Tuning a nanobody against a Nocardia DUF4351 protein

A lone histidine, the only one in the target sequence, sits at the end of a helix in a neighbourhood rich in aspartate and glutamate. It belongs to a DUF4351 domain-containing protein from Nocardia, of which this sequence may be one domain. The binder is a nanobody of 122 residues.

Target: MEKSPNATNDLFSLFTYISKVSETNARNLGRVVDQLGPLAKEIAITTAEQLRAEGEAKTLLRQLALKFGPLPDEVVDRIHAGDSAELETWAERVLTATTLDEFFA

Starting nanobody: QVQLQESGGGLVQAGGSLRLSCAASGSISRGSRMGWYRQAPGKEREFVATINGYGRAKYADSVKGRFTISRDNAKNTVYLQMNSLKPEDTAVYYCAVSGRSYTGRRYYFDYWGQGTQVTVSS

Computed backbone of the complex, before any changes:
């Protein structure tokens, strides 16, 4: 599994599914993953970061819609495609930007 | 389904340049990532670079400043410009595409190409 080119993707998919369909918190997932090795632990950590970023994206989209009205589908897609650094930057810009163009500049 | 075809590999002297291309034969959302991985003989496949359709690029530390990833959304094609090539860049380079617009890490890709050989002679 560790040497398969798809092993990392398989672990990521499994942890994402478990986190989304169960109420297992990050501590419980981390405890299980520690028994699987450093790669599995890194995948579990990055899965939790992705789920956190998805929540941040939803909050940001709500704020954008309150400020600028209904959002074009491309804006929604772009926010969901953002990484943690982009989301952090965008969360600051929503406070000051006066247009969507300025927000993404 | 998405099928991927890499091209542009070959033999090049150290210090030289190559440009890899990967065309996708399916629908790829703009928020999805396209990227490059590589695998040298006896080693695990390693991350090289990714880019989404909004221009957000990320690179492995070992290639920063030497490689540039780019994407043509209209052609569903990703490119890897490889400059200042070193013998340690010798590997099979694989194109990869994520089928999702998540903020996930570089480890999650749904589709993979067959690979193209890059050989850098000293």
């Amino acid at each position: 599994m560790e040497k398969s080119p798809n092993a990392t993707n398989d672990l990521f998919s499994l942890f994402t599914y478990i986190s989304k369909v169960s109420e297992t918190n990050a501590r419980n997932l981390g405890r299980v993953v520690d028994q699987l090795g450093p790669l599995a632990k890194e995948i579990a950590i990055t899965t939790a970061e992705q789920l956190r970023a998805e929540g941040e994206a939803k909050t940001l989209l709500r704020q954008l819609a309150l400020k600028f009205g209904p959002l074009p589908d491309e804006v929604v897609d772009r926010i969901h495609a953002g990484d943690s650094a982009e989301l952090e930057t965008w969360a600051e810009r929503v406070l000051t930007a006066t247009t969507l163009d300025e927000f993404f500049a | 389904q998405v099928q991927l075809q890499e091209s542009g590999g070959g033999l090049v002297q150290a210090g030289g340049s190559l440009r890899l291309s990967c065309a996708a034969s399916g629908s790829i959302s703009r928020g999805s990532r396209m990227g490059w991985y590589r695998q040298a003989p006896g080693k695990e496949r390693e991350f090289v670079a990714t880019i989404n359709g909004y221009g957000r690029a990320k690179y492995a530390d070992s290639v920063k400043g030497r490689f540039t990833i780019s994407r043509d959304n209209a052609k569903n094609t990703v490119y890897l410009q490889m400059n200042s090539l070193k013998p340690e860049d010798t590997a099979v380079y694989y194109c990869a595409v994520s089928g999702r617009s998540y903020t996930g890490r570089r480890y999650y890709f749904d589709y993979w190409g067959q690979g193209t050989q890059v050989t850098v002679s000293s």

All structures and outcomes here are a model's predictions, plausible but untested by experiment. Numbering runs sequentially along each chain, without an antibody scheme. Substitutions are always in the nanobody, and each variant is compared with the parent, the best design so far.

Variant 1. The substitutions are Y to W at position 54 in CDR2 and T to H at position 103 in CDR3. Y54 lies against target E74, D77, R78 and A81, hydrogen bonding to D77; T103 meets target A53, G82 and D83. The variant ranks better and becomes the parent. In a shifted pose, W54 covers the same patch and hydrogen bonds to E74, while H103 contacts target A53, E54 and H80, bonding to the H80 backbone. Nanobody R100 gains a salt bridge with target D77. Both new rings combine surface with a hydrogen-bond donor, so either may contribute.

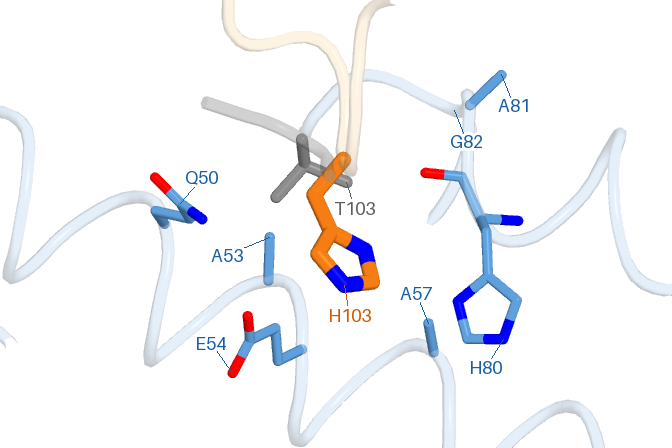
T to H at position 103 near target A53, E54 and H80, with the old side chain gray, the new one orange and target residues blue. Here and below, any dashes link polar atoms that lie close in one sampled model; the text follows the consensus of the predictions, so the two can differ.

Variant 2. W to Q at position 54 replaces the ring beside target R78, and R to S at position 105 shortens a CDR3 residue resting on target Q50. This ranks far worse, and the model finds no reliable placement. Glutamine can hydrogen bond, but probably cannot replace the broad indole surface.

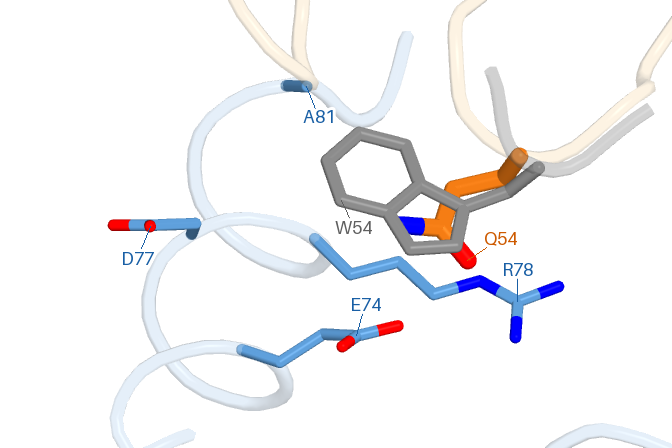
W to Q at position 54, with target E74, D77, R78 and A81.

Variant 3. R56 in CDR2 forms a salt bridge with target D83 and leans on E86, while R105 touches target Q50. With R to H at position 56 and R to Y at position 105, predicted binding is impaired and the pose is uncertain. Losing positive charge near an acidic patch is a plausible cause.

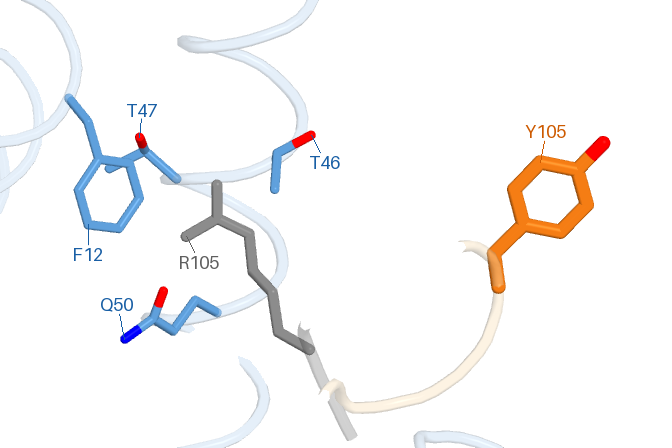
R to Y at position 105, near target T46 and Q50.

Variant 4. W to Y at position 54 restores the original ring beside target E74, and Y to A at position 107 trims a residue grazing target F12. The modelled interface deteriorates. The pose moves, Y54 holds only target R78 and A81, and the R100 salt bridge disappears. A107 makes no lasting contact. The smaller ring seems to cover the helix less well.

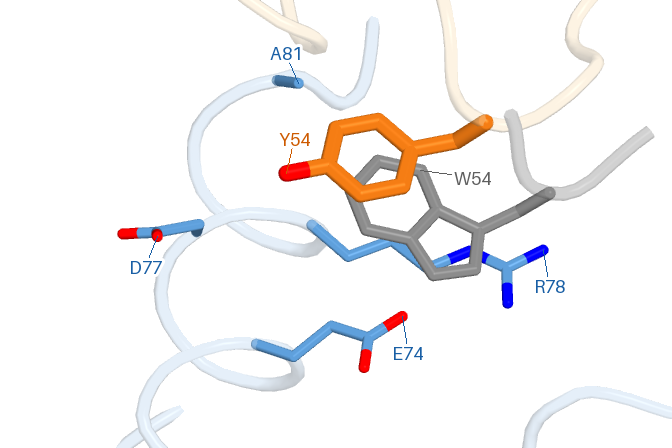
W to Y at position 54, with target E74, D77, R78 and A81.

Variant 5. R to H at position 56 now accompanies R to T at position 105, replacing the partners of target D83 and Q50. A weaker binder is expected. In an altered pose, H56 hydrogen bonds to target E86 and T105 to target E49, but the salt bridges to target D83 from R56 and to D77 from R100 are gone. The new hydrogen bonds apparently do not compensate.

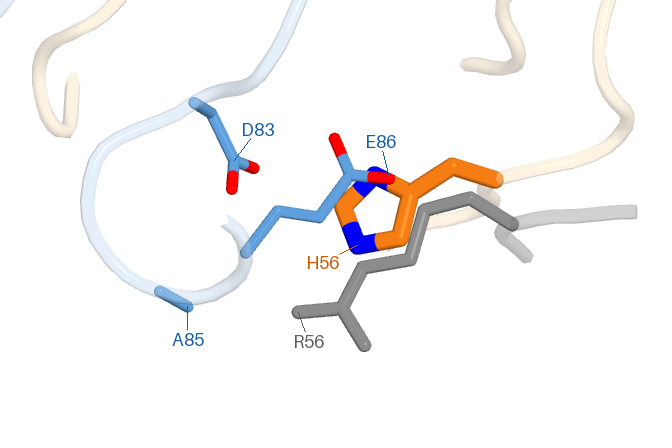
R to H at position 56, beside target D83 and E86.

Variant 6. The substitutions are W to Y at position 54, H to K at position 103 and R to N at position 105, whose old side chains meet target E74, H80 and Q50 respectively. The variant ranks much worse, with no dependable pose. Undoing both earlier gains may explain this, even though lysine's charge might seem suited to an acidic site.

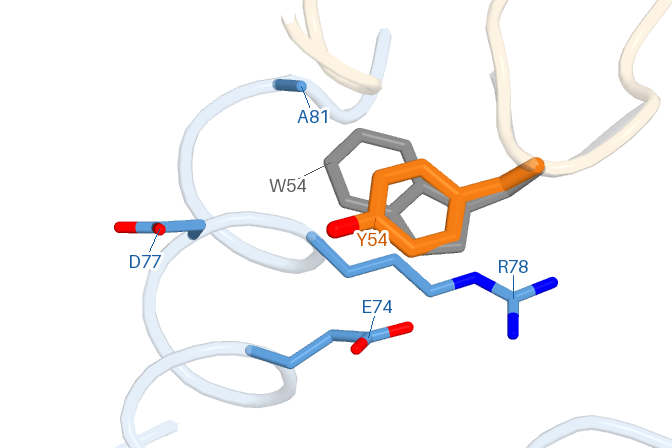
W to Y at position 54, near target E74 and R78.

Variant 7. H to W at position 103 enlarges the ring against target H80, and R to S at position 105 removes the arginine on target Q50. The ranking is essentially unchanged, so the parent stays. After a shift in pose, W103 only brushes target E54 and S105 has no stable partner, which leaves the tie unexplained. Serine being tolerated here points to position 54 as the likelier problem in variant 2.

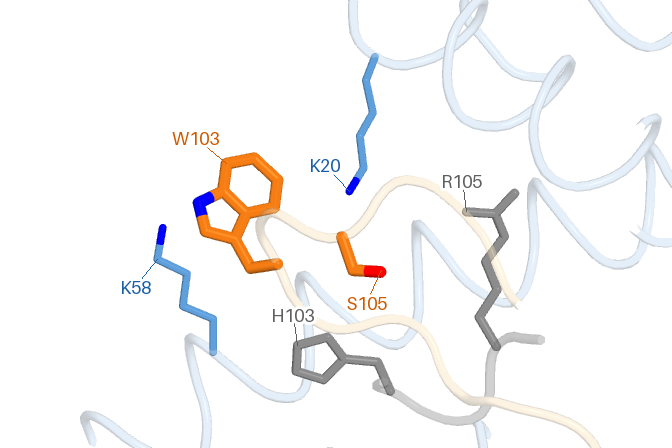
H to W at position 103 and R to S at position 105, with target K20 and K58.

Variant 8. Y102 and Y107 lightly touch target H80 and F12 respectively. Y to R at position 102 with Y to W at position 107 leaves predicted binding about level. The nanobody repositions, R102 makes a backbone hydrogen bond with target Q50, and W107 finds no regular contact. Neither side chain seems important in this parent.

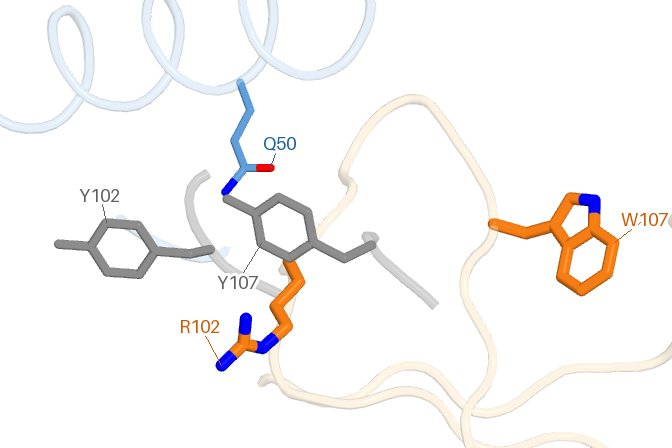
Y to R at position 102 and Y to W at position 107, with target Q50.

Variant 9. W to F at position 54 and R to M at position 56 replace the hydrogen bond donor to target E74 and the charge paired with target D83. Binding is predicted to suffer greatly, and no convincing pose emerges. Purely nonpolar side chains probably serve these carboxylates poorly.

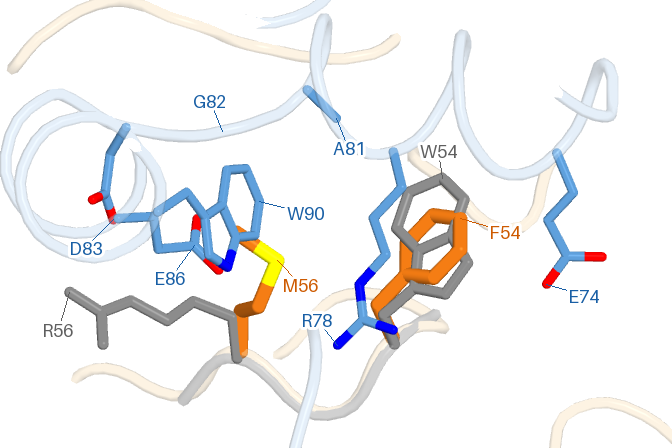
W to F at position 54 and R to M at position 56, with target E74, R78, D83 and E86.

Variant 10. W to Y at position 54 and H to T at position 103 return the partners of target E74 and H80 to their starting identities. R to Y at position 106 changes a residue without a regular partner. This ranks worse and cannot be placed reliably, consistent with giving back the gain of variant 1.

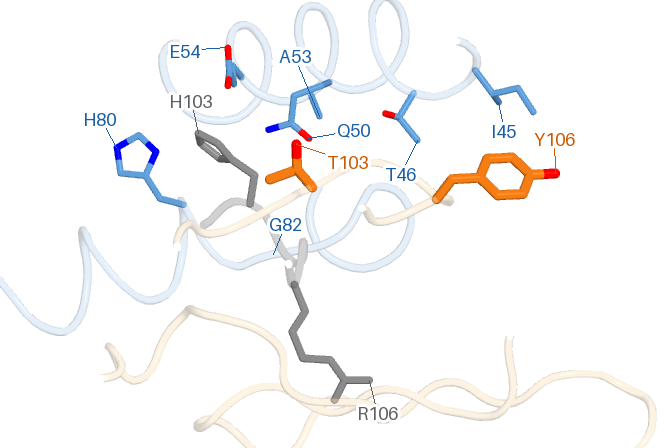
H to T at position 103 and R to Y at position 106, near target T46, Q50 and H80.

Variant 11. R30 in CDR1 forms a salt bridge with target E74, and R105 lies on target Q50. The variant carries R to I at position 30 and R to Q at position 105. It is expected to be a much weaker binder, and its pose is unresolved. Removing positive charges, particularly the one facing E74, may be responsible.

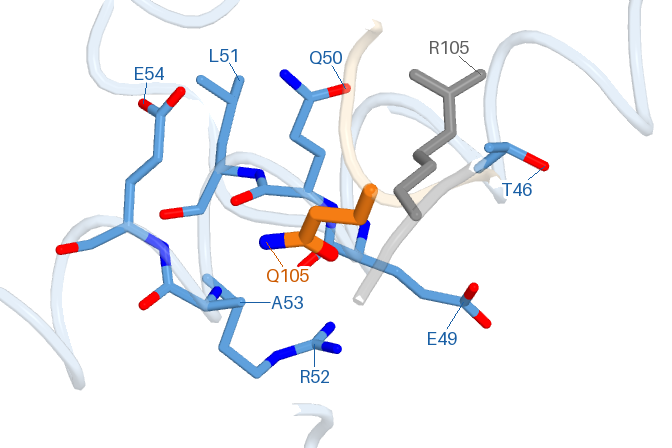
R to Q at position 105, near target E49 and Q50.

Variant 12. Y to V at position 102 and G to L at position 104 alter residues that merely skim target H80 and the stretch from A81 to D83. The modelled interface neither improves nor deteriorates appreciably. With the pose shifted, V102 has no stable contact, L104 meets target E54, and nanobody Y108 reaches target N9. This part of the loop appears adaptable.

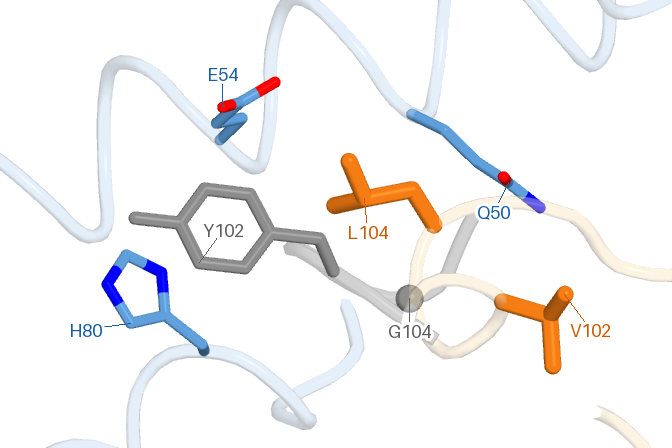
Y to V at position 102 and G to L at position 104, with target Q50, E54 and H80.

Variant 13. K to H at position 58 replaces a CDR2 salt bridge with target D83, and Y to M at position 108 changes a residue that currently has no consistent contact. Binding is predicted to improve, making this the new parent. H58 rests on D83 and hydrogen bonds to it, while M108 settles against target T8, N9 and F12. As the pose adjusts, H103 gains target Q50 and R106 pairs with target E42, though R100 loses D77. Flexible methionine may fit the surface around F12 better than a rigid ring, but either substitution could matter.

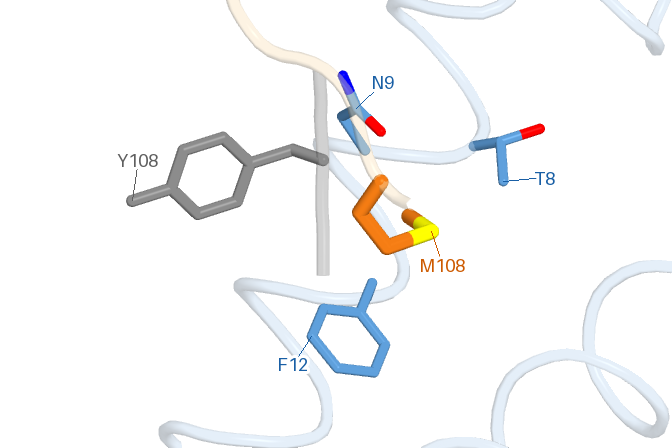
Y to M at position 108, with target T8, N9 and F12.

Variant 14. The substitutions are S to W at position 101, H to M at position 103 and R to D at position 106. S101 grazes target Q50, H80 and A81; H103 nestles among target Q50, A53, E54, H80 and L87; R106 pairs with target E42. The variant ranks far worse, without a credible pose. Aspartate probably repels E42, and methionine cannot reproduce histidine's side-chain hydrogen bonds.

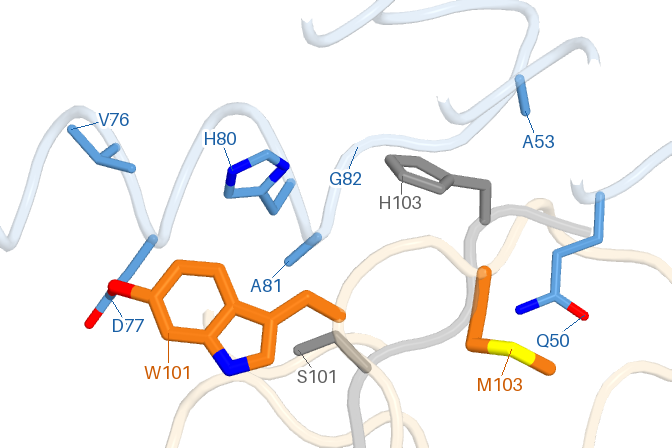
S to W at position 101 and H to M at position 103, near target Q50, H80 and G82.

Variant 15. Y to W at position 102 enlarges a ring lying on target F12 and Q50. F to Y at position 109 and D to L at position 110 change residues touching target N9. The modelled interface deteriorates. Y109 and L110 still meet N9, but W102 only skims target K20 and E54. H103 loses its packing on target Q50 and A53, and R106 loses E42. Added bulk may displace the loop.

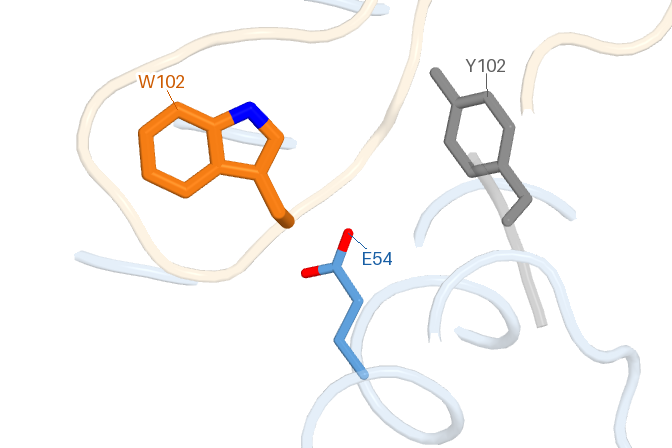
Y to W at position 102, with target E54.

Variant 16. G to V at position 31 adds bulk beside target A81, R to N at position 56 removes the charge bridging target D83 and E86, and M to S at position 108 shortens the residue on target F12. A far weaker binder is expected, with no settled pose. Lost charge and lost packing could both contribute.

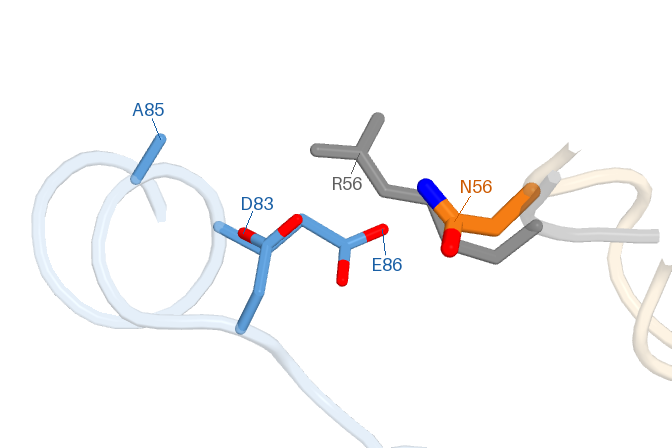
R to N at position 56, beside target D83 and E86.

Variant 17. R to K at position 30 and R to Y at position 105 change residues now lacking steady partners, and G to A at position 31 adds a methyl near target A81. This ranks better and takes over as the parent. K30 forms a salt bridge with target E74, A31 brushes target D77 and A81, and Y105 remains unengaged. Nanobody Y107 gains target E42 and I43, while W54 loses A81. The restored CDR1 salt bridge may help. Y105 also appeared in variant 3, suggesting that position 56 caused that setback.

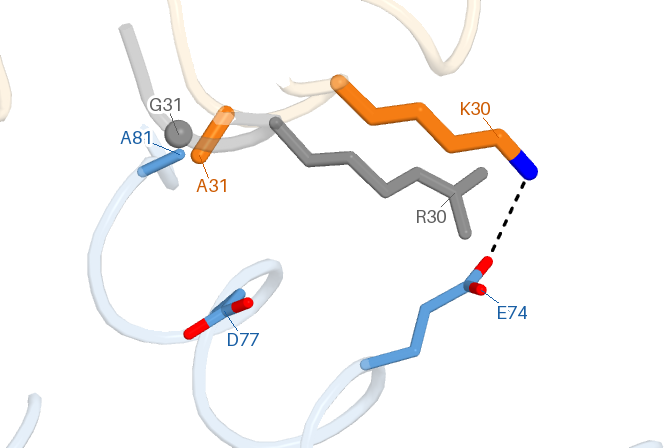
R to K at position 30 and G to A at position 31, with target E74, D77 and A81.

Variant 18. W to Y at position 54 and H to T at position 103 are tested in this parent, where W54 meets target E74, D77 and R78, and H103 spans target Q50 to L87. Predicted binding is severely impaired. Y54 loses D77 and the hydrogen bond to E74, T103 keeps only a backbone hydrogen bond with Q50, and Y107 leaves target I43. The smaller pair apparently cannot fill these sites.

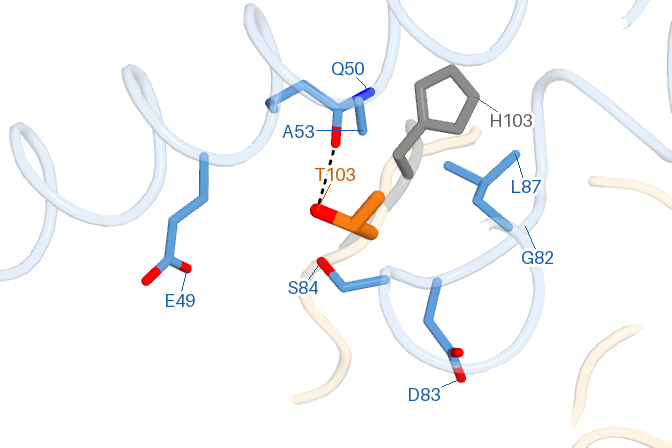
H to T at position 103, near target Q50, A53 and L87.

Variant 19. W to D at position 54, H to S at position 103 and M to S at position 108 shrink the side chains on target E74, H80 and F12 respectively. The variant ranks far worse, and the model cannot place it with confidence. Much packing surface is removed, and D54 is probably repelled by target E74 and D77.

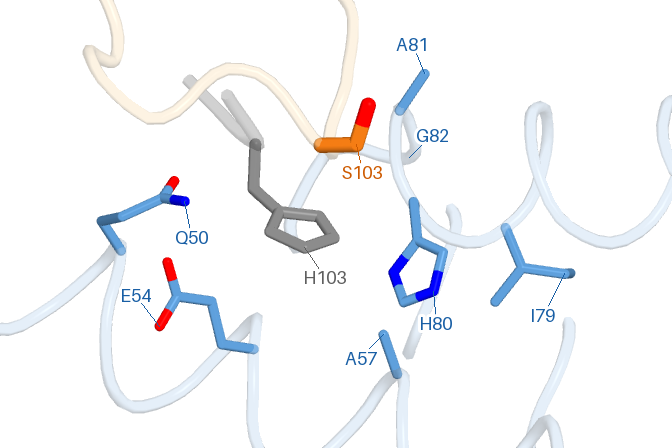
H to S at position 103, near target Q50, E54 and H80.

The best design overall is variant 17, which also carries the substitutions of variants 1 and 13. It ranks far better than the start, although its predicted interface is only moderately confident.

Final nanobody: QVQLQESGGGLVQAGGSLRLSCAASGSISKASRMGWYRQAPGKEREFVATINGWGRAHYADSVKGRFTISRDNAKNTVYLQMNSLKPEDTAVYYCAVSGRSYHGYRYMFDYWGQGTQVTVSS

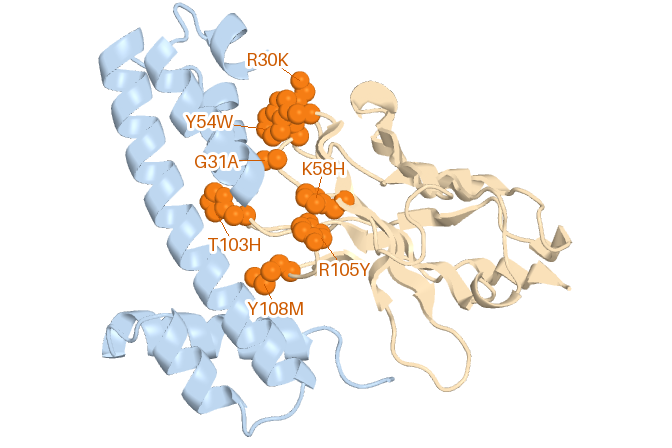
The final complex, with the target pale blue, the nanobody pale orange and side chains that differ from the start as orange spheres.

The predictions favor a binder that answers this target's acidic surface with positive charges and rings able to donate hydrogen bonds. Tryptophan suits position 54, against target E74, D77 and R78. Histidine suits position 103, between target Q50 and H80, although tryptophan was tolerated in an earlier parent. Nanobody K30, R56 and R106 pair with target E74, D83 and E42 respectively, and H58 adds a hydrogen bond to D83. Further along CDR3, Y107 packs around target I43, and methionine at position 108 covers target N9 and F12. Position 105 appears permissive.

Because substitutions always came in groups, these individual roles remain inferences. The predictions argue against shrinking positions 54, 103 or 108, removing the charge at position 56, or setting acidic side chains opposite the target's carboxylates.